The target is a DUF1203 domain-containing protein from Kordiimonas.

Target sequence: MTFVVTGLDAGQFEHLYGLSDDELMAKGARAYVSDAHPGFPCRVQLKDMQPGSRVILLNYAHLDVPTPYNSKHAIFVTDGAVTQTPEPGQVPEILKIRQLVSLRAFDAAHMMVDARVVAGNETADIVRSLFADQQVSYIHAHTAGRGCYLARIDRA

Starting minibinder: GEKEEKLMELAENLVEENGLSEEDLKELKRLVREEDYEGFEEIVEKYSKDPEFRAVVDFYINQ

Here is the predicted structure of the unmutated complex.
Amino acid sequence: MTFVVTGLDAGQFEHLYGLSDDELMAKGARAYVSDAHPGFPCRVQLKDMQPGSRVILLNYAHLDVPTPYNSKHAIFVTDGAVTQTPEPGQVPEILKIRQLVSLRAFDAAHMMVDARVVAGNETADIVRSLFADQQVSYIHAHTAGRGCYLARIDRA
Amino acid sequence: GEKEEKLMELAENLVEENGLSEEDLKELKRLVREEDYEGFEEIVEKYSKDPEFRAVVDFYINQ
């Protein structure tokens, strides 16, 4: 079996692209210029942006479902980002570069049925292990410490 | 309000993630209550190596 990691759909954020700082603030968002790598993970492009990138900080409802796991977190998206979808079986930089990643497995009713904290470079092996359980419908990857959403993973 | 509540939560996260003391937490909370955001941010920048965390702190300070 294989998997695919999917970046957030850029269409959700295009209304923020190119806006001034004041316009972003009116929409509950804020722009920054990245000054380090890693440290500015873009959830649309699935990578940490190189220094000098304009990134937009916003609150994103990554699991907007009527279960106790309903949740949202701060994320960065790059101003002007275009959605990236790596080839099946490939783990993007945003996950591989992390010392630790939290992988949260959900069933079709959006209940968390398993979770693992692993090294970013172990993501593929653990994703395959989690998907061996047919109850698992999809996986969300989060940062291990603060628990910020990074990416969605599906069976391919 | 929400600003104070969020900054208190961020102070707790900073202390836990960076192994700071309970005395550091009390100082951070005092700075929030006294609206000394410059002092609060100075401590965050001293201990946090996470630009995303620092951006979130900056966001709530400037609400």

All structures and effects described here are computed, not measured in the lab.

## Mutant 1

Phe53Ile/Phe59Val is computed to be strongly unfavorable against the starting design, our first reference. Binder Phe53 lies against target Arg146, and Phe59 covers target Gly28, Ala29, Arg30 and Leu57. The mutant cannot be placed reliably, perhaps because the smaller, branched side chains leave these surfaces uncovered.

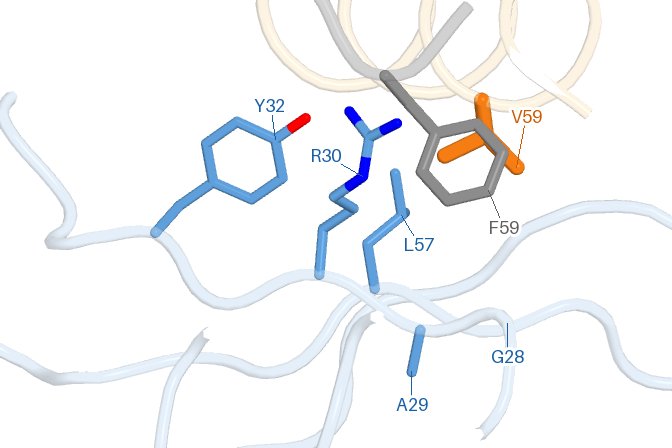
Phe59Val near target Arg30 and Leu57, with the old side chain gray, the new one orange and target residues blue. Dashes in these pictures mark polar contacts in a single prediction; a bond that most other predictions lack is treated as absent in the text.

## Mutant 2

Ala55Gln/Val56Ala also comes out as very unfavorable. In binder helix 4, Ala55 touches target Tyr32 and Phe76, its backbone hydrogen-bonding to Tyr32, while Val56 meets target Leu57. Trimming valine may cost hydrophobic contact, but the mutant's placement is too uncertain to tell.

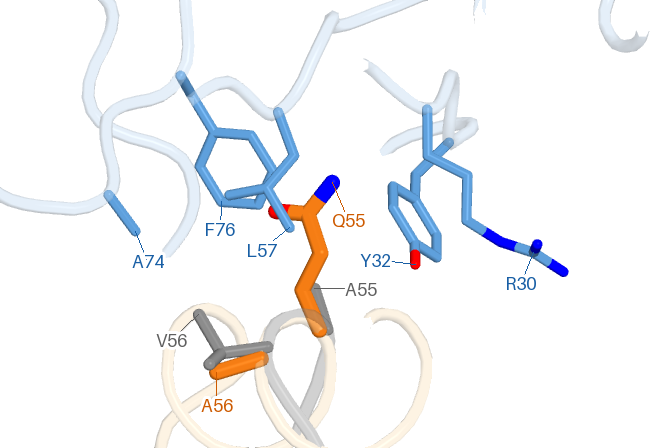
Ala55Gln/Val56Ala overlaid on the reference pose, near target Tyr32, Leu57 and Phe76.

## Mutant 3

For Glu52Met/Ala55Lys, the computed effect is highly unfavorable. Binder Glu52 forms a salt bridge with target Arg43 and rests against Phe76. Methionine cannot keep that bridge, and lysine adds positive charge nearby; either could explain why no dependable complex emerges.

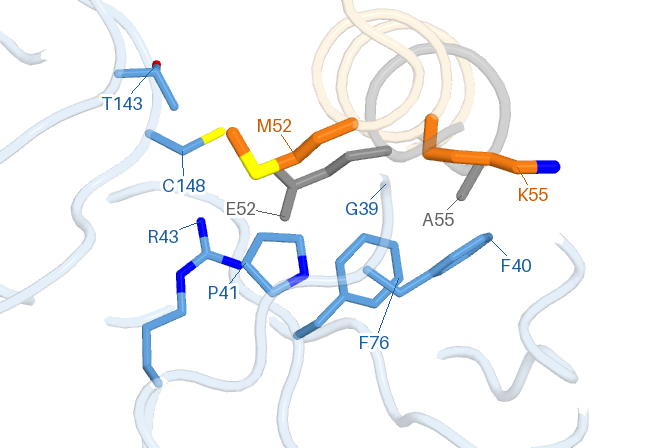
Glu52Met/Ala55Lys near target Phe40, Arg43 and Phe76.

## Mutant 4

Ala55Pro/Val56Gln is computed to be sharply unfavorable, leaving the binding mode unresolved. Proline may distort the helix where it meets target Tyr32, and glutamine puts a polar group where valine touched target Leu57.

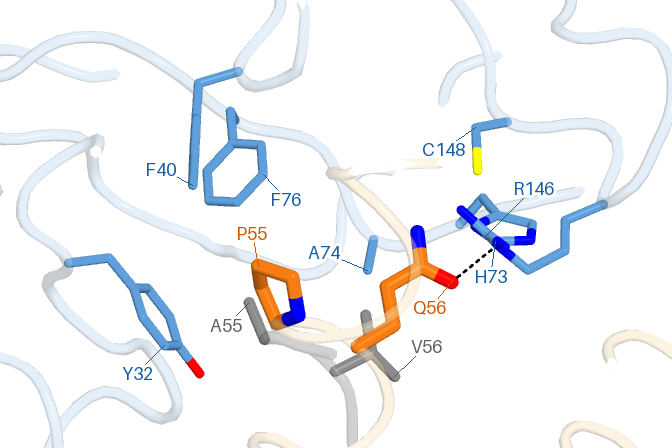
Ala55Pro/Val56Gln near target Tyr32, Ala74 and Phe76.

## Mutant 5

Leu10Phe/Glu52Lys proves very unfavorable in the calculation, with no trustworthy pose. Binder Leu10, in helix 1, only grazes target Arg146. The likelier cause is Lys52, which would repel target Arg43 where glutamate attracted it, though the substitutions are not separated.

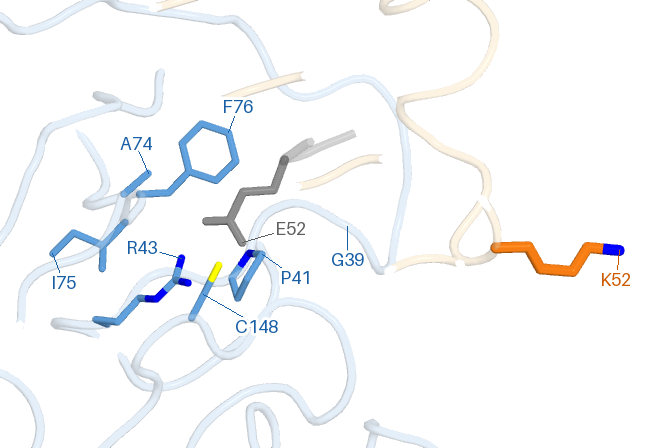
Glu52Lys overlaid on the reference pose, near target Arg43 and Phe76.

## Mutant 6

The prediction for Glu52Arg/Phe59Tyr is strongly unfavorable. The charge facing target Arg43 is again reversed, and the ring beside target Leu57 gains a hydroxyl that may lack room or a partner. Without a settled pose, neither can be singled out.

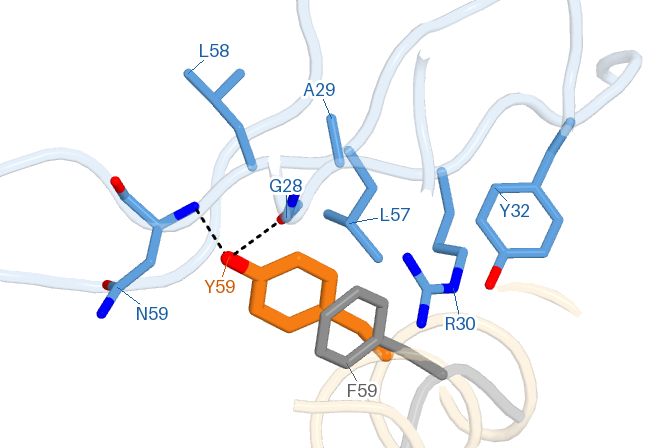
Phe59Tyr near target Ala29, Arg30 and Leu57.

## Mutant 7

Glu41Asn/Ala55Gln is computed to be favorable and becomes the reference. Binder position 41, in helix 3, has no lasting target contact before or after. Gln55 still touches target Tyr32 and Phe76 but lacks the backbone hydrogen bond.

The binder also shifts. Its Lys6 now hydrogen-bonds to target His73 and the Lys72 backbone, and its Glu12 replaces Glu17 as salt-bridge partner of target Arg146. Binder Phe53 leaves Arg146, and Val56 moves from target Leu57 to Ala74. The gain may come from this rearrangement, and cannot be credited to either substitution alone. Since mutant 2 also carries Gln55, losing Val56 now looks the likelier problem there.

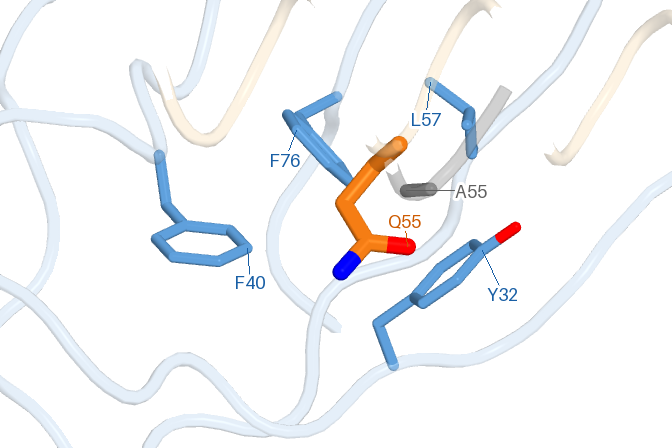
Ala55Gln near target Tyr32, Phe40 and Phe76.

## Mutant 8

Lys6Tyr/Asp58Leu is computed to be roughly neutral and is not kept. Binder Tyr6 trades the hydrogen bonds with target Lys72 and His73 for one with Asn59. Leu58 gives up the salt bridge to target Arg30 and finds no steady replacement. Either these interactions are dispensable or the changes offset each other.

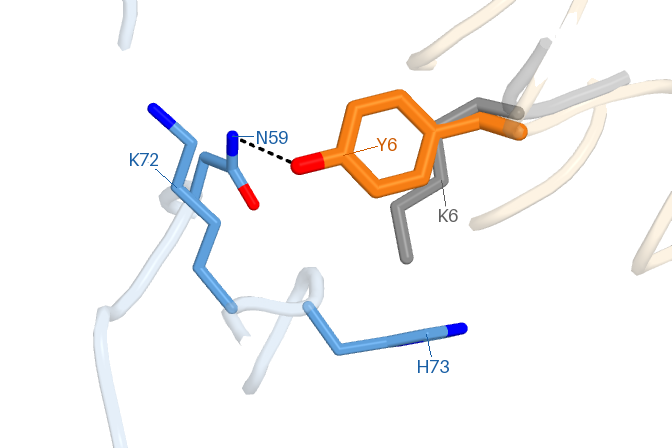
Lys6Tyr near target Asn59, Lys72 and His73.

## Mutant 9

With Lys6Glu/Asn62Glu, the computed result is highly unfavorable and the docking uncertain. Unlike lysine or tyrosine, glutamate at binder position 6 cannot normally donate a hydrogen bond, which may matter here. Asn62 only brushes target Arg30, so its contacts explain little.

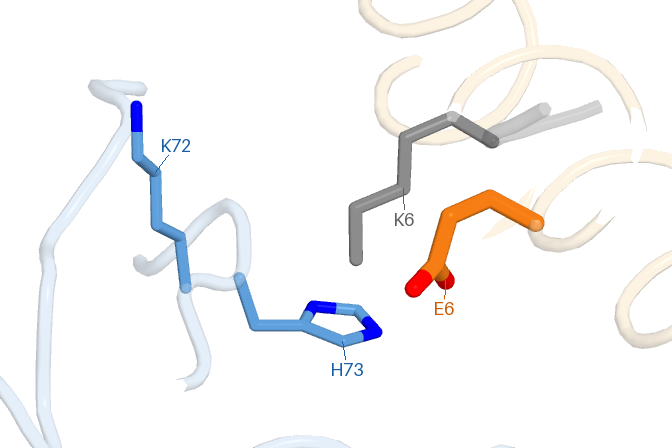
Lys6Glu near target Lys72 and His73.

## Mutant 10

Gln55Ser/Phe59Met is computed to be very unfavorable, giving no reliable complex. In the reference, binder Phe59 nestles among target Arg30, Leu57, Leu58, Asn59 and Ala74. Flexible methionine may fill this site less well than a flat ring, and serine offers target Tyr32 and Phe76 less surface than glutamine.

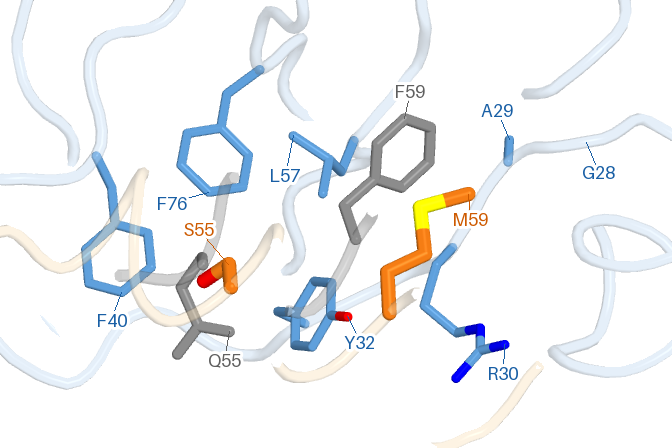
Gln55Ser/Phe59Met near target Arg30, Tyr32, Leu57 and Phe76.

## Mutant 11

Val56Leu/Phe59Tyr has a large unfavorable effect in the calculation, and its pose is doubtful. Both side chains grow: leucine where valine meets target Ala74, tyrosine in the adjoining Phe59 site. Crowding is a plausible reason.

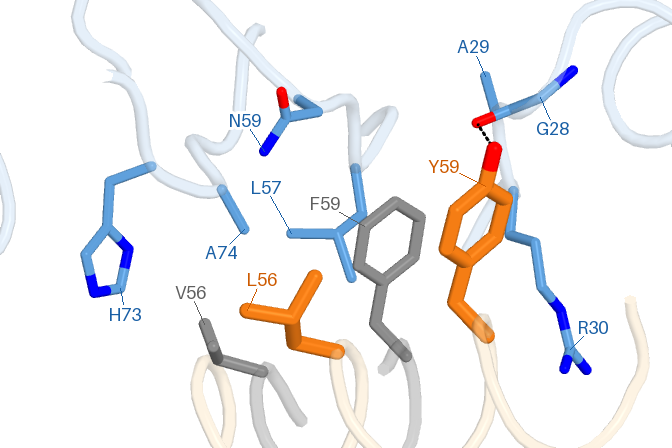
Val56Leu/Phe59Tyr near target Arg30, Leu57 and Ala74.

## Mutant 12

Gln55His/Asn62Ser is computed to be strongly favorable and is carried forward as the reference. Binder His55 keeps the contacts with target Tyr32 and Phe76 and adds Phe40; its flat ring probably suits this aromatic cluster. Near the binder's C-terminus, Ser62 hydrogen-bonds to target Arg30, which asparagine only skimmed. Both may contribute.

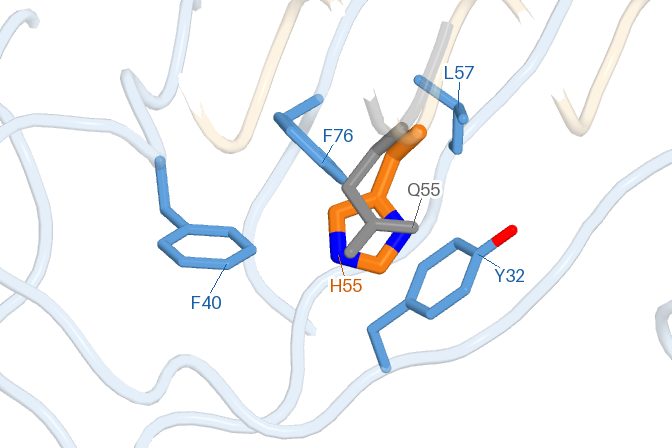
Gln55His near target Tyr32, Phe40 and Phe76.

## Mutant 13

Pro51Ala/Asp58Glu comes out as sharply unfavorable, without a credible placement. Binder Pro51 sits against target loop residues Gly39 and Phe40, while Asp58 no longer makes a stable contact. That points tentatively to the loss of proline, whose ring may both fit the loop and steady the start of helix 4.

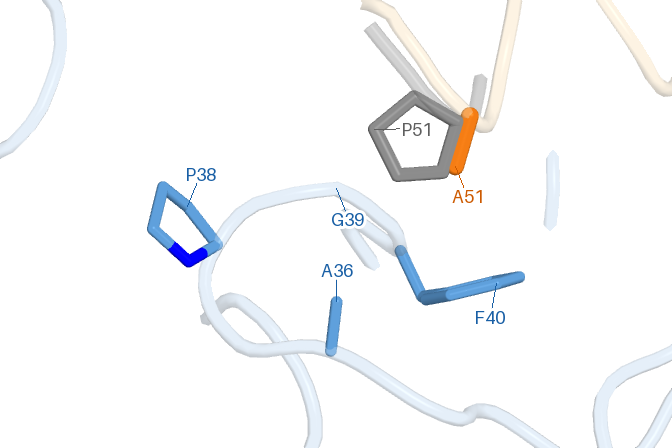
Pro51Ala near target Pro38, Gly39 and Phe40.

## Mutant 14

Glu17Ala/Tyr60Phe is computed to be unfavorable. Binder Phe60 still touches target Asn59 and Ala74, but loses tyrosine's hydrogen bonds to Asn59 and the Ala74 backbone. Binder Lys6 also releases target His73, and Glu52 leaves target Cys148. Glu17 had only marginal contact with target Ala144 and Gly145, and alanine has no steady one, so the missing hydroxyl is the more probable cause.

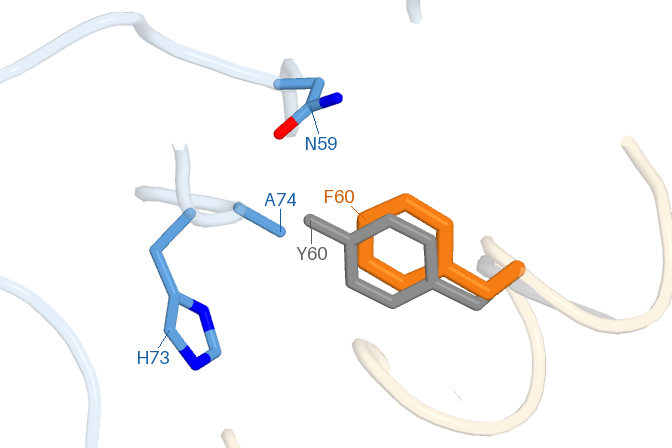
Tyr60Phe near target Asn59, His73 and Ala74.

## Mutant 15

For Glu52Leu/Phe59Asn, the prediction is very unfavorable, with no well-defined pose. Binder Glu52 pairs with target Arg43, lies along Pro41, Phe76 and Cys148, and shares a backbone hydrogen bond with Gly39. Leucine removes the charge, while small, polar asparagine seems a poor replacement for the ring against target Leu57.

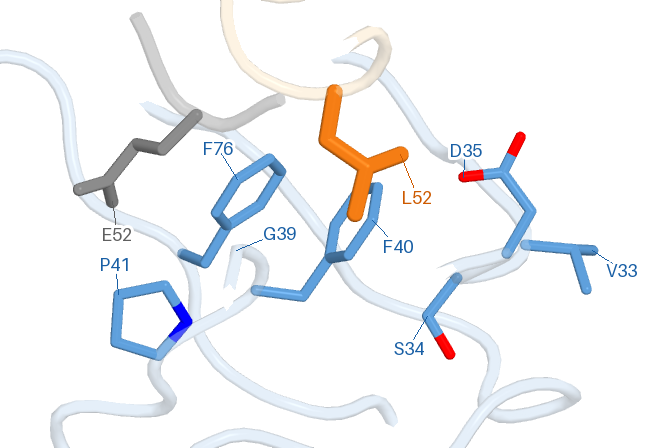
Glu52Leu overlaid on the reference pose, near target Gly39, Pro41 and Phe76.

## Mutant 16

Glu17Arg/Phe59Trp is computed to be highly unfavorable, and its position on the target is uncertain. Tryptophan may be too bulky for the site between target Arg30 and Ala74. Binder Arg17 could also contribute, by bringing positive charge toward the target loop that carries Arg146.

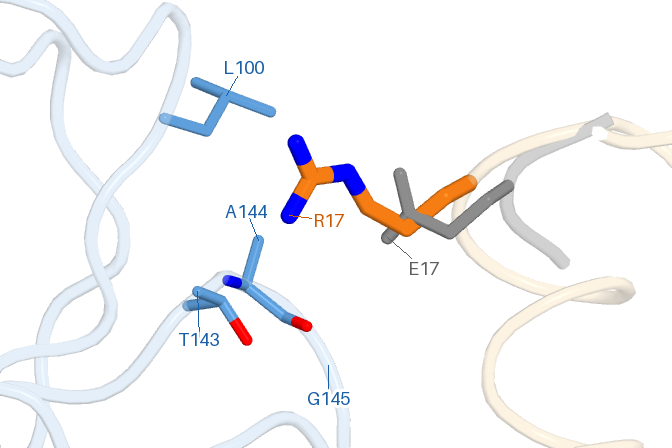
Glu17Arg overlaid on the reference pose, near target Thr143, Ala144 and Gly145.

## The best design and what the target prefers

Mutant 12 is the best design, with a confidently predicted interface and a large computed gain over the start. Its net substitutions are Glu41Asn/Ala55His/Asn62Ser.

Final sequence: GEKEEKLMELAENLVEENGLSEEDLKELKRLVREEDYEGFNEIVEKYSKDPEFRHVVDFYISQ

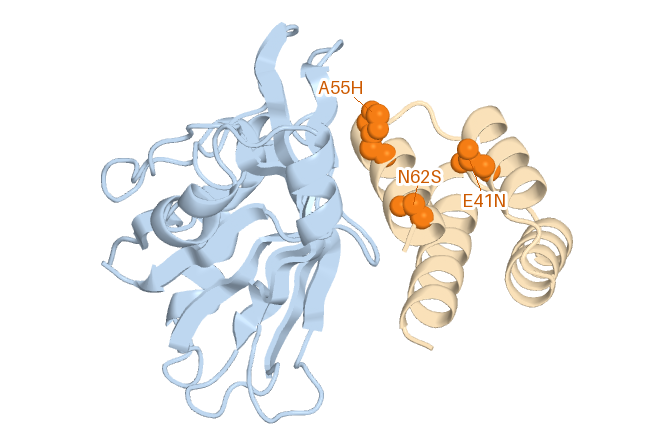
The final complex, with the target pale blue, the binder pale orange and side chains that differ from the start as orange spheres.

Every mutant pairs substitutions, so preferences at single positions are inferences. The predictions favor an interface carried by binder helix 4: Pro51 against the target's Gly39 and Phe40, acidic Glu52 facing Arg43, a His55 ring among Tyr32, Phe40 and Phe76, and compact, hydrophobic Val56 at Ala74. Further along, they favor Phe59 beside the target's Leu57, a Tyr60 hydroxyl for its Asn59 and Ala74, and small, polar Ser62 for its Arg30.

Helix 1 adds support, with binder Glu9 and Glu12 at target Arg146, Glu2 at target Asn59, and a hydrogen-bond donor at position 6.

The predictions argue against neutral or positive side chains at binder position 52, proline at 55 and glutamate at 6. Replacing Pro51, Val56 or the Tyr60 hydroxyl also looks risky, and every mutant that changes Phe59, whether to something smaller, larger or more polar, is computed to be strongly unfavorable.